# Side-chain changes in a minibinder against a Flavobacterium lipocalin-like protein

Target, a lipocalin-like domain-containing protein from an unclassified Flavobacterium: MKKYLLFFVLILLSSCNNDDTPKNDDAEVAKKLQGKWSWTSTTNGVDGTITTPETEKKTILLEFSGTSFKKYIDGTLTINTTFEIVTQQVGGETPIQQTLVIGGYYQISNKKALFVPTHSFEGLKINGNKLNLNKICNKCNASEYVRLN

Starting binder, 94 residues: EEELELPENGPNILIEKDRISDTHVKLTFTFIFEDGSEKVAEKIVKVKPGEEFKFPDFSFPMMKRPMKDILEKLKNGEIKEEDLIKIIEAFIKQ

Structure prediction before any mutation:
Amino acid sequence: MKKYLLFFVLILLSSCNNDDTPKNDDAEVAKKLQGKWSWTSTTNGVDGTITTPETEKKTILLEFSGTSFKKYIDGTLTINTTFEIVTQQVGGETPIQQTLVIGGYYQISNKKALFVPTHSFEGLKINGNKLNLNKICNKCNASEYVRLN
Amino acid sequence: EEELELPENGPNILIEKDRISDTHVKLTFTFIFEDGSEKVAEKIVKVKPGEEFKFPDFSFPMMKRPMKDILEKLKNGEIKEEDLIKIIEAFIKQ
């Protein structure tokens, strides 16, 4: 089957989820999320160690534009996919919370390609010009970003 | 050389290319499952002399459920690596 047919099938199946009616809160968070965000720190969920661009000698930039999500590491585009904001319960014992849902993606380098076929979830909080994203699991990392514009 | 960042969770598919002659490139497919187990398959593809095999540079919208189910079927042996490779290869070789 040709790749364009696979894309058309995937697009058609994805548009079937349009019966989801996001609440005003999720739509307002998606609007506030628009723009560019620079990584400032990650706190390790196991031992509390803090890493930063200075300790890791790398930069991370997130860009939200419409429903598009892009991640740059050291200025190189590494993730180019879609996002949505969904208030949901991710695990059976976690509370209902706002989540950033990042779609599956495809990455390439000189000799390698990576397909990540499933979406991922992060707990999300926006407070002014600060964005906090955390993985939703026991002792998972939490990361902070600052708005660039 | 840039390294890809592998996700911490969930299944993924890693494809590596190695040119083995002026006309042939070996693709190595590593299917990595949620439990960390792997299946590996190889396919040799033909290229024109001097032609570089390039992975396509575009985003790939992902279906939330069917690809996960397909990978579970591969892990369980309900489909074969070659079946999924044909789909992926068609995606790559536009």

The site centred on target residues Y105 to F121, where hydrophobic side chains such as Y106, I108, L114 and F115 lay among lysines and other polar groups. The binder's first strand paired with this stretch, while its N-terminal loop, a middle loop and its helices packed nearby.

All structures and binding outcomes here were predicted by computer, and none was measured. Each design was compared with the parent sequence, meaning the best one up to that point.

## L6P

Binder L6, in the N-terminal loop, packed against target L114. Binding after L6P was predicted to be stronger, and the change was kept. P6 held the same contact, and binder E5 gained packing and a hydrogen bond with target Q107. Proline restricts the backbone, so it may have steadied the loop while still offering L114 a nonpolar surface.

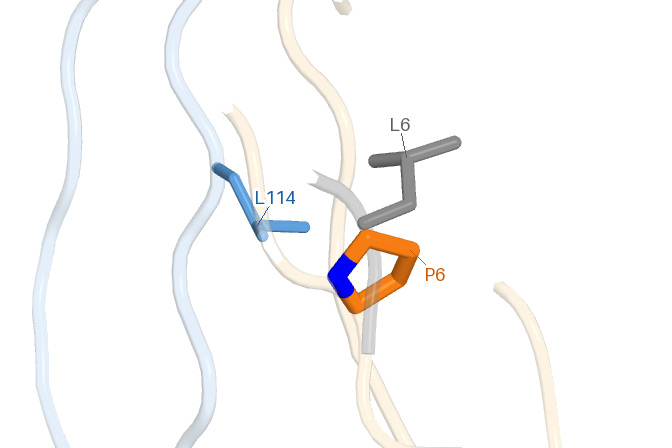
L6P beside target L114, with the old side chain gray, the new one orange and target residues blue. These views use one predicted model apiece and draw its polar contacts as dashes; the text follows the consensus of the predictions, so the two can differ.

## E8M

Binder E8, further along that loop, only grazed target C137 and C140. E8M came out as a predicted step back from the parent sequence. Methionine found no lasting contact, and binder E5 lost its new packing and hydrogen bond with target Q107. The long, flexible side chain apparently offered nothing in return.

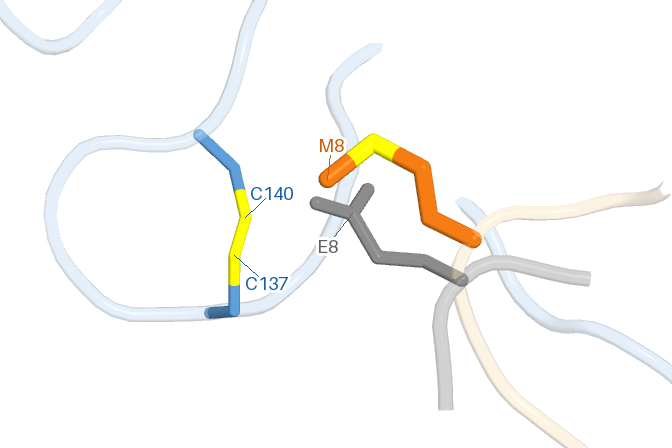
E8M with target C137 and C140.

## E8K

This design reversed the charge of the same glutamate, at the fringe of the two target cysteines. There was reason to expect weaker binding from E8K. Lysine also lacked a steady partner. Binder P11 and L14 gained packing, but E5 lost its salt bridge to target K71 and its backbone hydrogen bonds to Y105 and Q107. Repulsion from nearby target K135 may have unsettled the loop.

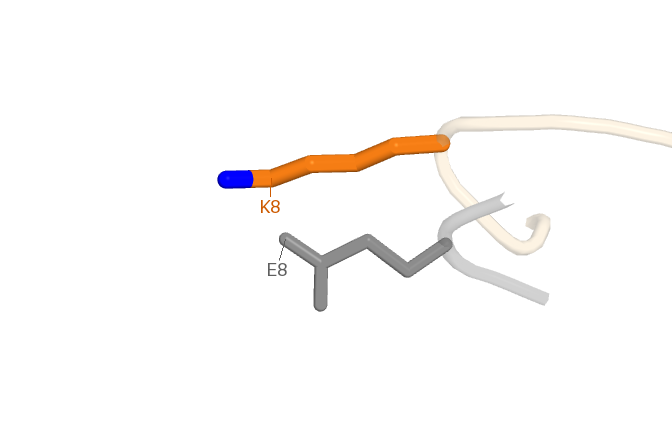
E8K, with the old binder laid onto the new pose and no target residue close enough to draw.

## F55Y+P61D

In the middle loop, binder F55 packed on target I108, K112 and A113, while P61 had no regular contact. Modelled binding after F55Y+P61D was weaker. Y55 kept that packing and reached target K111, hydrogen bonding to its backbone, while D61 touched nothing consistently. However, the binder shifted and E5 lost its links to target K71, Y105 and Q107. That loss may have outweighed the new bond, though neither change could be blamed alone.

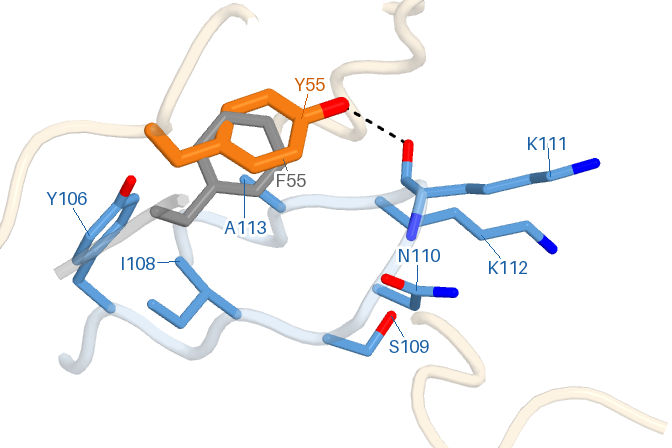
F55Y among target Y106 and I108 through A113.

## E2V

Binder E2, near the N-terminus, only brushed target S109. E2V gave a predicted improvement and joined the parent sequence. V2 packed on target T78, and its backbone hydrogen bonded to S109. A compact nonpolar group probably suited the threonine's methyl better than a carboxylate did, helping the end of the chain lie against the target.

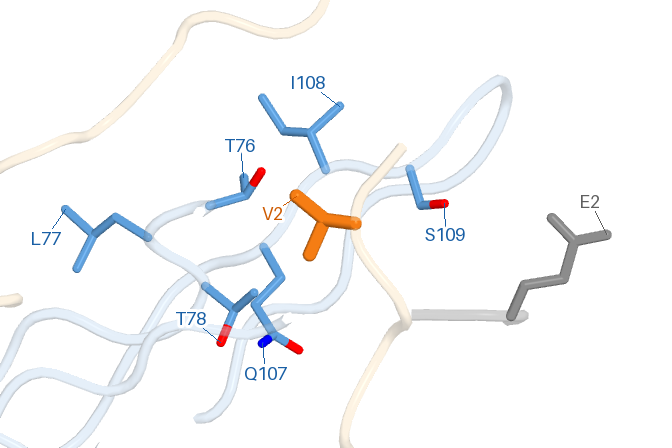
E2V near target T78, Q107 and S109, with the old binder laid onto the new pose.

## E1Q

Binder E1 hydrogen bonded to target S109 and packed on N110. E1Q was expected to leave binding about the same, and it was not adopted. Q1 made no steady contact, which suggested that these interactions at the tip of the chain were worth little.

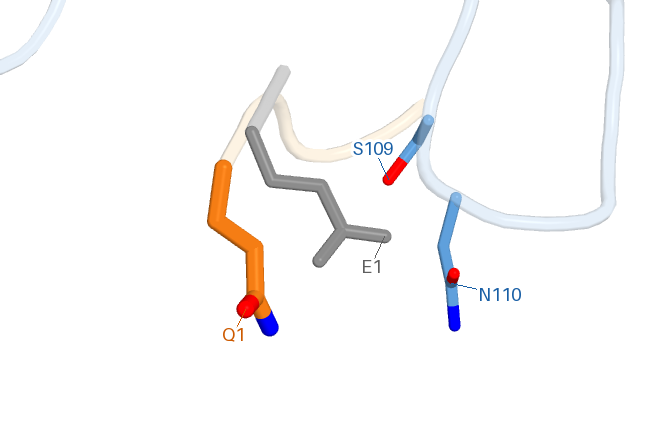
E1Q beside target S109 and N110.

## E8I+M67K

In this parent, binder E8 packed on target C137 and C140, and M67, in the first helix, lay on F115 and P117. Computed binding after E8I+M67K was far weaker. I8 had no stable contact, K67 only skimmed target S15 and N17, and the binder moved, costing E5 its contacts with target K71, Y105 and Q107. Putting a charge against a hydrophobic patch was a plausible cause, but the two changes were not tested separately.

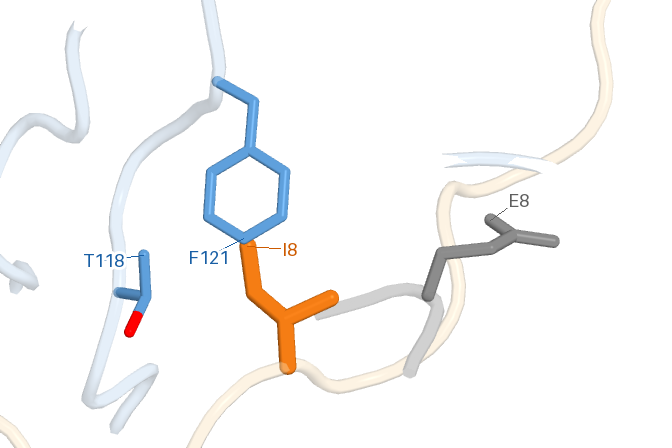
E8I with target T118 and F121, the old binder laid onto the new pose.

## L14P

Binder L14 packed on target K112 and sat in the first strand, between I13 and I15, whose backbones paired with target F115 and A113. L14P fell far below the parent sequence in the prediction, and no reliable binding arrangement emerged. Proline lacks a backbone NH and fits poorly within a strand, so it probably distorted the pairing edge.

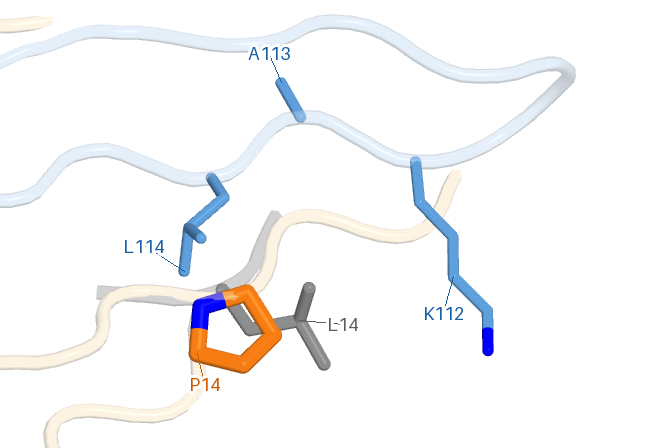
L14P near target K112, A113 and L114, with the variant laid onto the earlier design's pose.

## P7A+A90P

Binder P7 packed on target V116, while A90, in the second helix, had no steady target contact. There was reason to expect stronger binding from P7A+A90P, and both changes were carried forward. A7 only lightly touched target Y105 and V116, and P90 stayed off the interface. Binder S59 gained packing on target Y106 as F58 lost it, and N12 left target V116. These contacts did not explain the gain or show which change produced it.

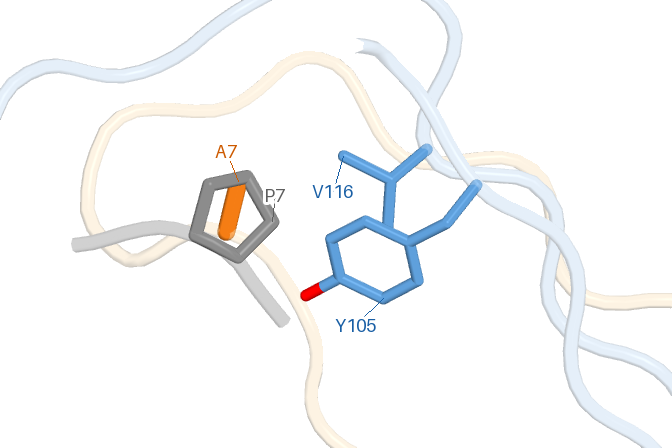
P7A with target Y105 and V116.

## P11Q+N12A

Binder P11 packed on target P117 and T118, and N12, at the start of the first strand, packed on L114. Binding after P11Q+N12A was predicted to be weaker. Q11 retained only P117, and A12 made just glancing contacts with target L114 through P117. The entry to the strand probably fitted less snugly, through either change or both.

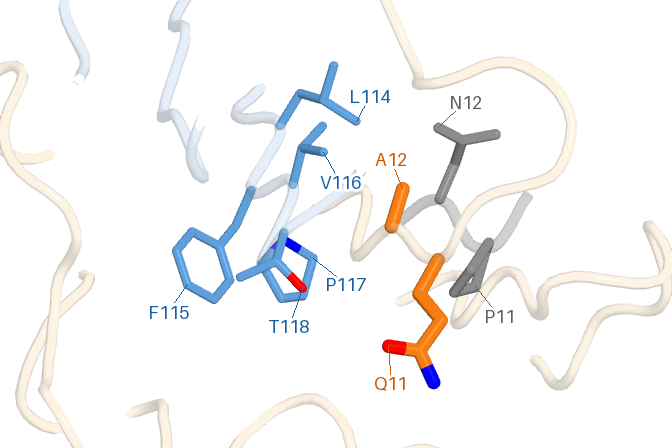
P11Q+N12A along target L114 through T118.

## N12L

Here binder N12, resting on target L114, was changed alone. N12L was a large predicted setback. Leucine packed on both L114 and V116 of the target, yet binder E5 lost a hydrogen bond to target Q107. Asparagine may have supported the local backbone shape in a way that extra nonpolar contact could not replace.

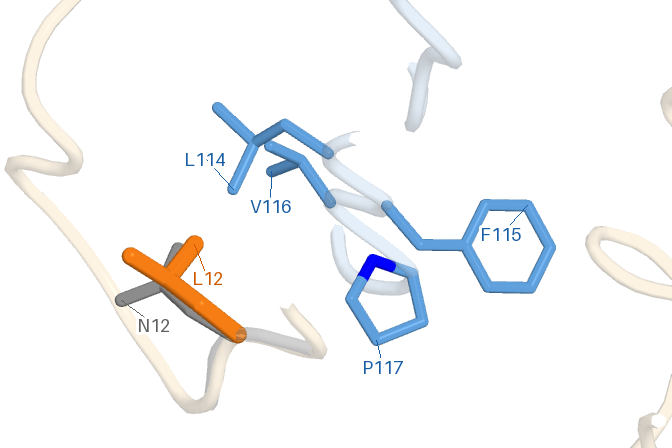
N12L beside target L114 through P117.

## L4S

Binder L4, in the N-terminal loop, packed among target Q107, S109, K112 and L114. L4S was expected to weaken binding greatly, and the variant could not be placed on the target with confidence. Leucine probably anchored the loop against L114 and the aliphatic parts of its neighbours, a space that small, polar serine could not fill.

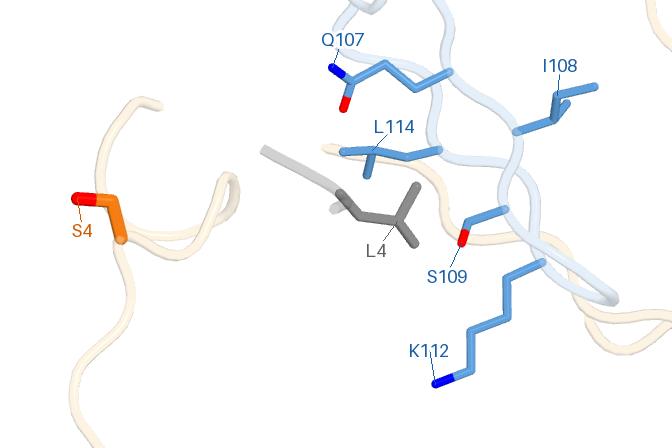
L4S among target Q107, I108, S109, K112 and L114, with the variant laid onto the earlier design's pose.

## N12V

This design put a strand-favoring residue in place of binder N12, next to target L114. Modelled binding after N12V was much weaker. Valine reached target L114 and V116, and binder E8 gained a salt bridge to target K135. However, binder E5 lost a hydrogen bond to target Q107, and S59 lost its packing on target Y106. As with leucine, the result suggested that asparagine supplied something other than hydrophobic contact.

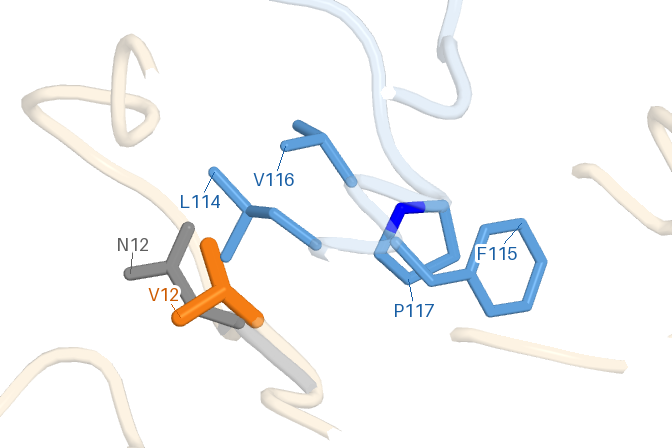
N12V beside target L114 through P117.

## E16W

Binder E16, in the first strand, packed on target K112. E16W was computed to be roughly level with the parent sequence and was not kept. Tryptophan lay against both K111 and K112 of the target, while binder S59 lost contact with target Y106. Ring packing on the lysines may simply have offset the loss of a complementary charge.

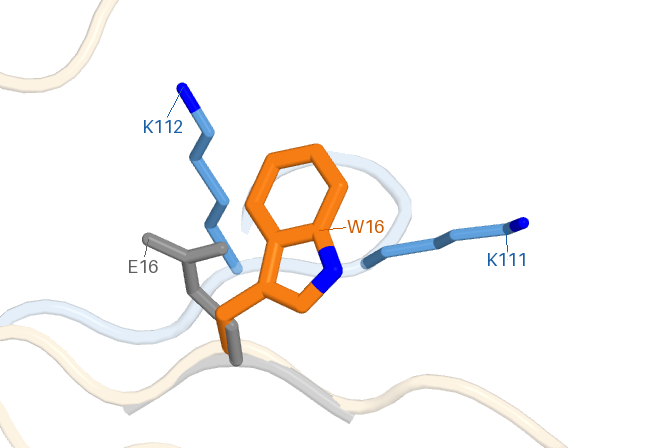
E16W with target K111 and K112.

## E1Q+I13T

Binder E1 touched target S109 and N110, while I13 both packed on target F115 and paired with its backbone. There was reason to expect far weaker binding from E1Q+I13T. Q1 kept only the hydrogen bond to S109, and T13 kept both kinds of contact with F115. Binder M63 left that ring, and I88 and I92 gained packing on target F115 and Y106, respectively.

Because E1Q alone had been neutral on an earlier parent, I13T was the likelier cause. It put a hydroxyl against an aromatic ring that seemed to need nonpolar cover.

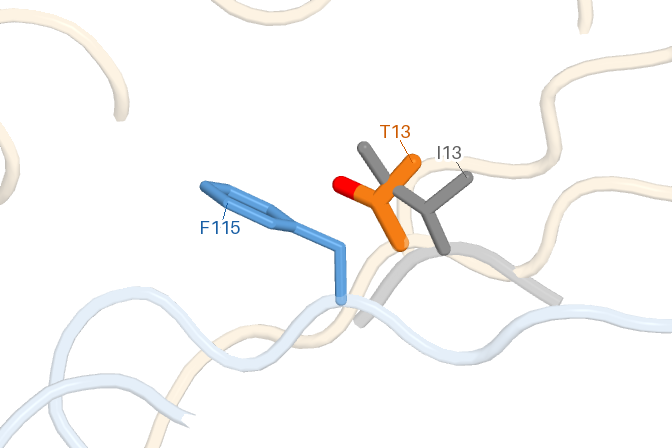
I13T against target F115.

## E8V

Binder E8 now made only faint contact with target K135, C137 and C140. Binding after E8V was predicted to be stronger, and this became the parent sequence. V8 packed on target K135, binder A7 on V116 and S120, and binder L4 on I108. Binder S59 and M67 lost packing on target Y106 and F115, respectively.

Valine's short side chain may have let the loop settle where methionine and lysine had not. The similar isoleucine had been tried only alongside M67K, so it offered no clean comparison.

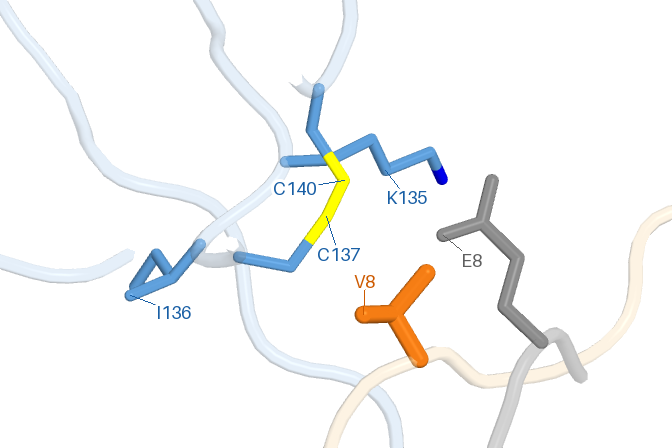
E8V near target K135, I136, C137 and C140.

## K68E

Binder K68, in the first helix, only brushed target T118. K68E was a predicted step down from the parent sequence. E68 grazed target G92, and the binder shifted. Binder E5 gained contacts with target H119 and K135, but V2 lost its hydrogen bond to target S109, and L4 lost packing on Q107 and I108. The charge reversal may have favored a placement that loosened the N-terminal anchors, though the local contacts did not show why.

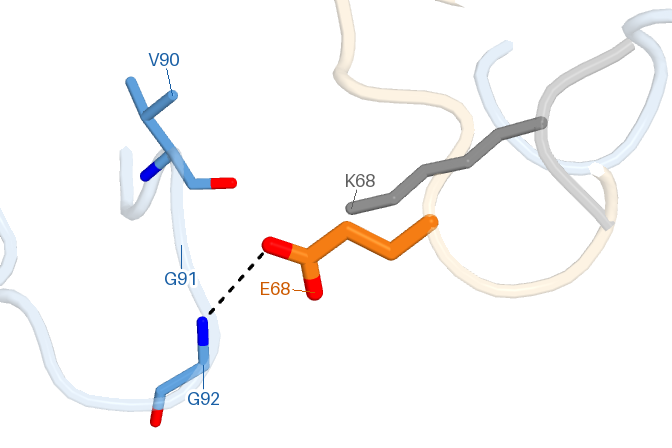
K68E near target V90, G91 and G92, with the old binder laid onto the new pose.

## N12L on the V8 parent

Binder N12 still packed on target L114 when leucine was tried in this newer background. N12L was again expected to make binding far weaker, and this time no dependable arrangement of the complex was found. The repeat supported a structural role for the asparagine.

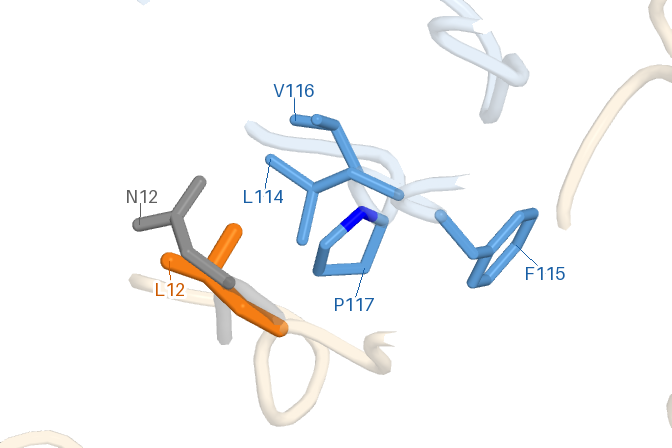
N12L with target L114, F115, V116 and P117.

## The best design and what the target wants

The best design carried E2V+L6P+P7A+E8V+A90P. It was predicted to bind far better than the starting binder, with a confidently modelled interface.

Final sequence: EVELEPAVNGPNILIEKDRISDTHVKLTFTFIFEDGSEKVAEKIVKVKPGEEFKFPDFSFPMMKRPMKDILEKLKNGEIKEEDLIKIIEPFIKQ

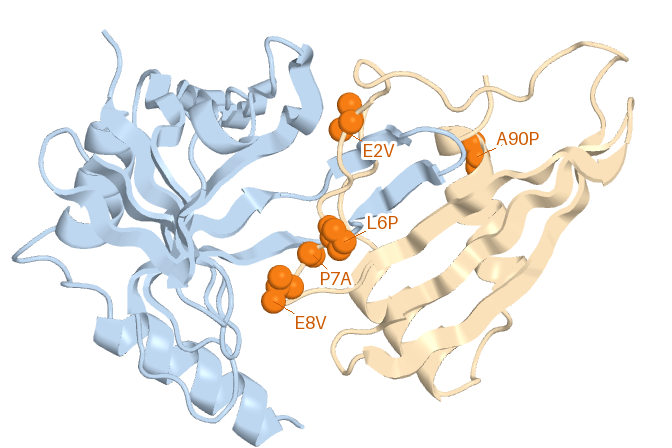
The final complex, with the target pale blue, the binder pale orange and side chains that differ from the start as orange spheres.

The predictions favored an unbroken binder strand, with I13, I15 and K17 pairing to the backbones of target F115, A113 and K111. Target F115 and P117 appeared to want nonpolar cover, supplied by binder I13, M62, M63, M67 and L71. Binder F55 and F58 added aromatic packing around target I108 and Y106.

In the N-terminal loop, the predictions favored leucine at 4 and proline at 6 against target L114, and valines at 2 and 8 against target T78 and K135. Binder E5 was never changed, but several weaker designs lost its links to target K71, Y105 or Q107. Asparagine was preferred at binder position 12, while positions 1 and 16 tolerated the replacements tried.

The predictions argued against proline at binder position 14, serine at 4, leucine or valine at 12, methionine or lysine at 8 and glutamate at 68. Polar or charged residues at 13 and 67 also looked unfavorable, although that evidence came only from paired changes.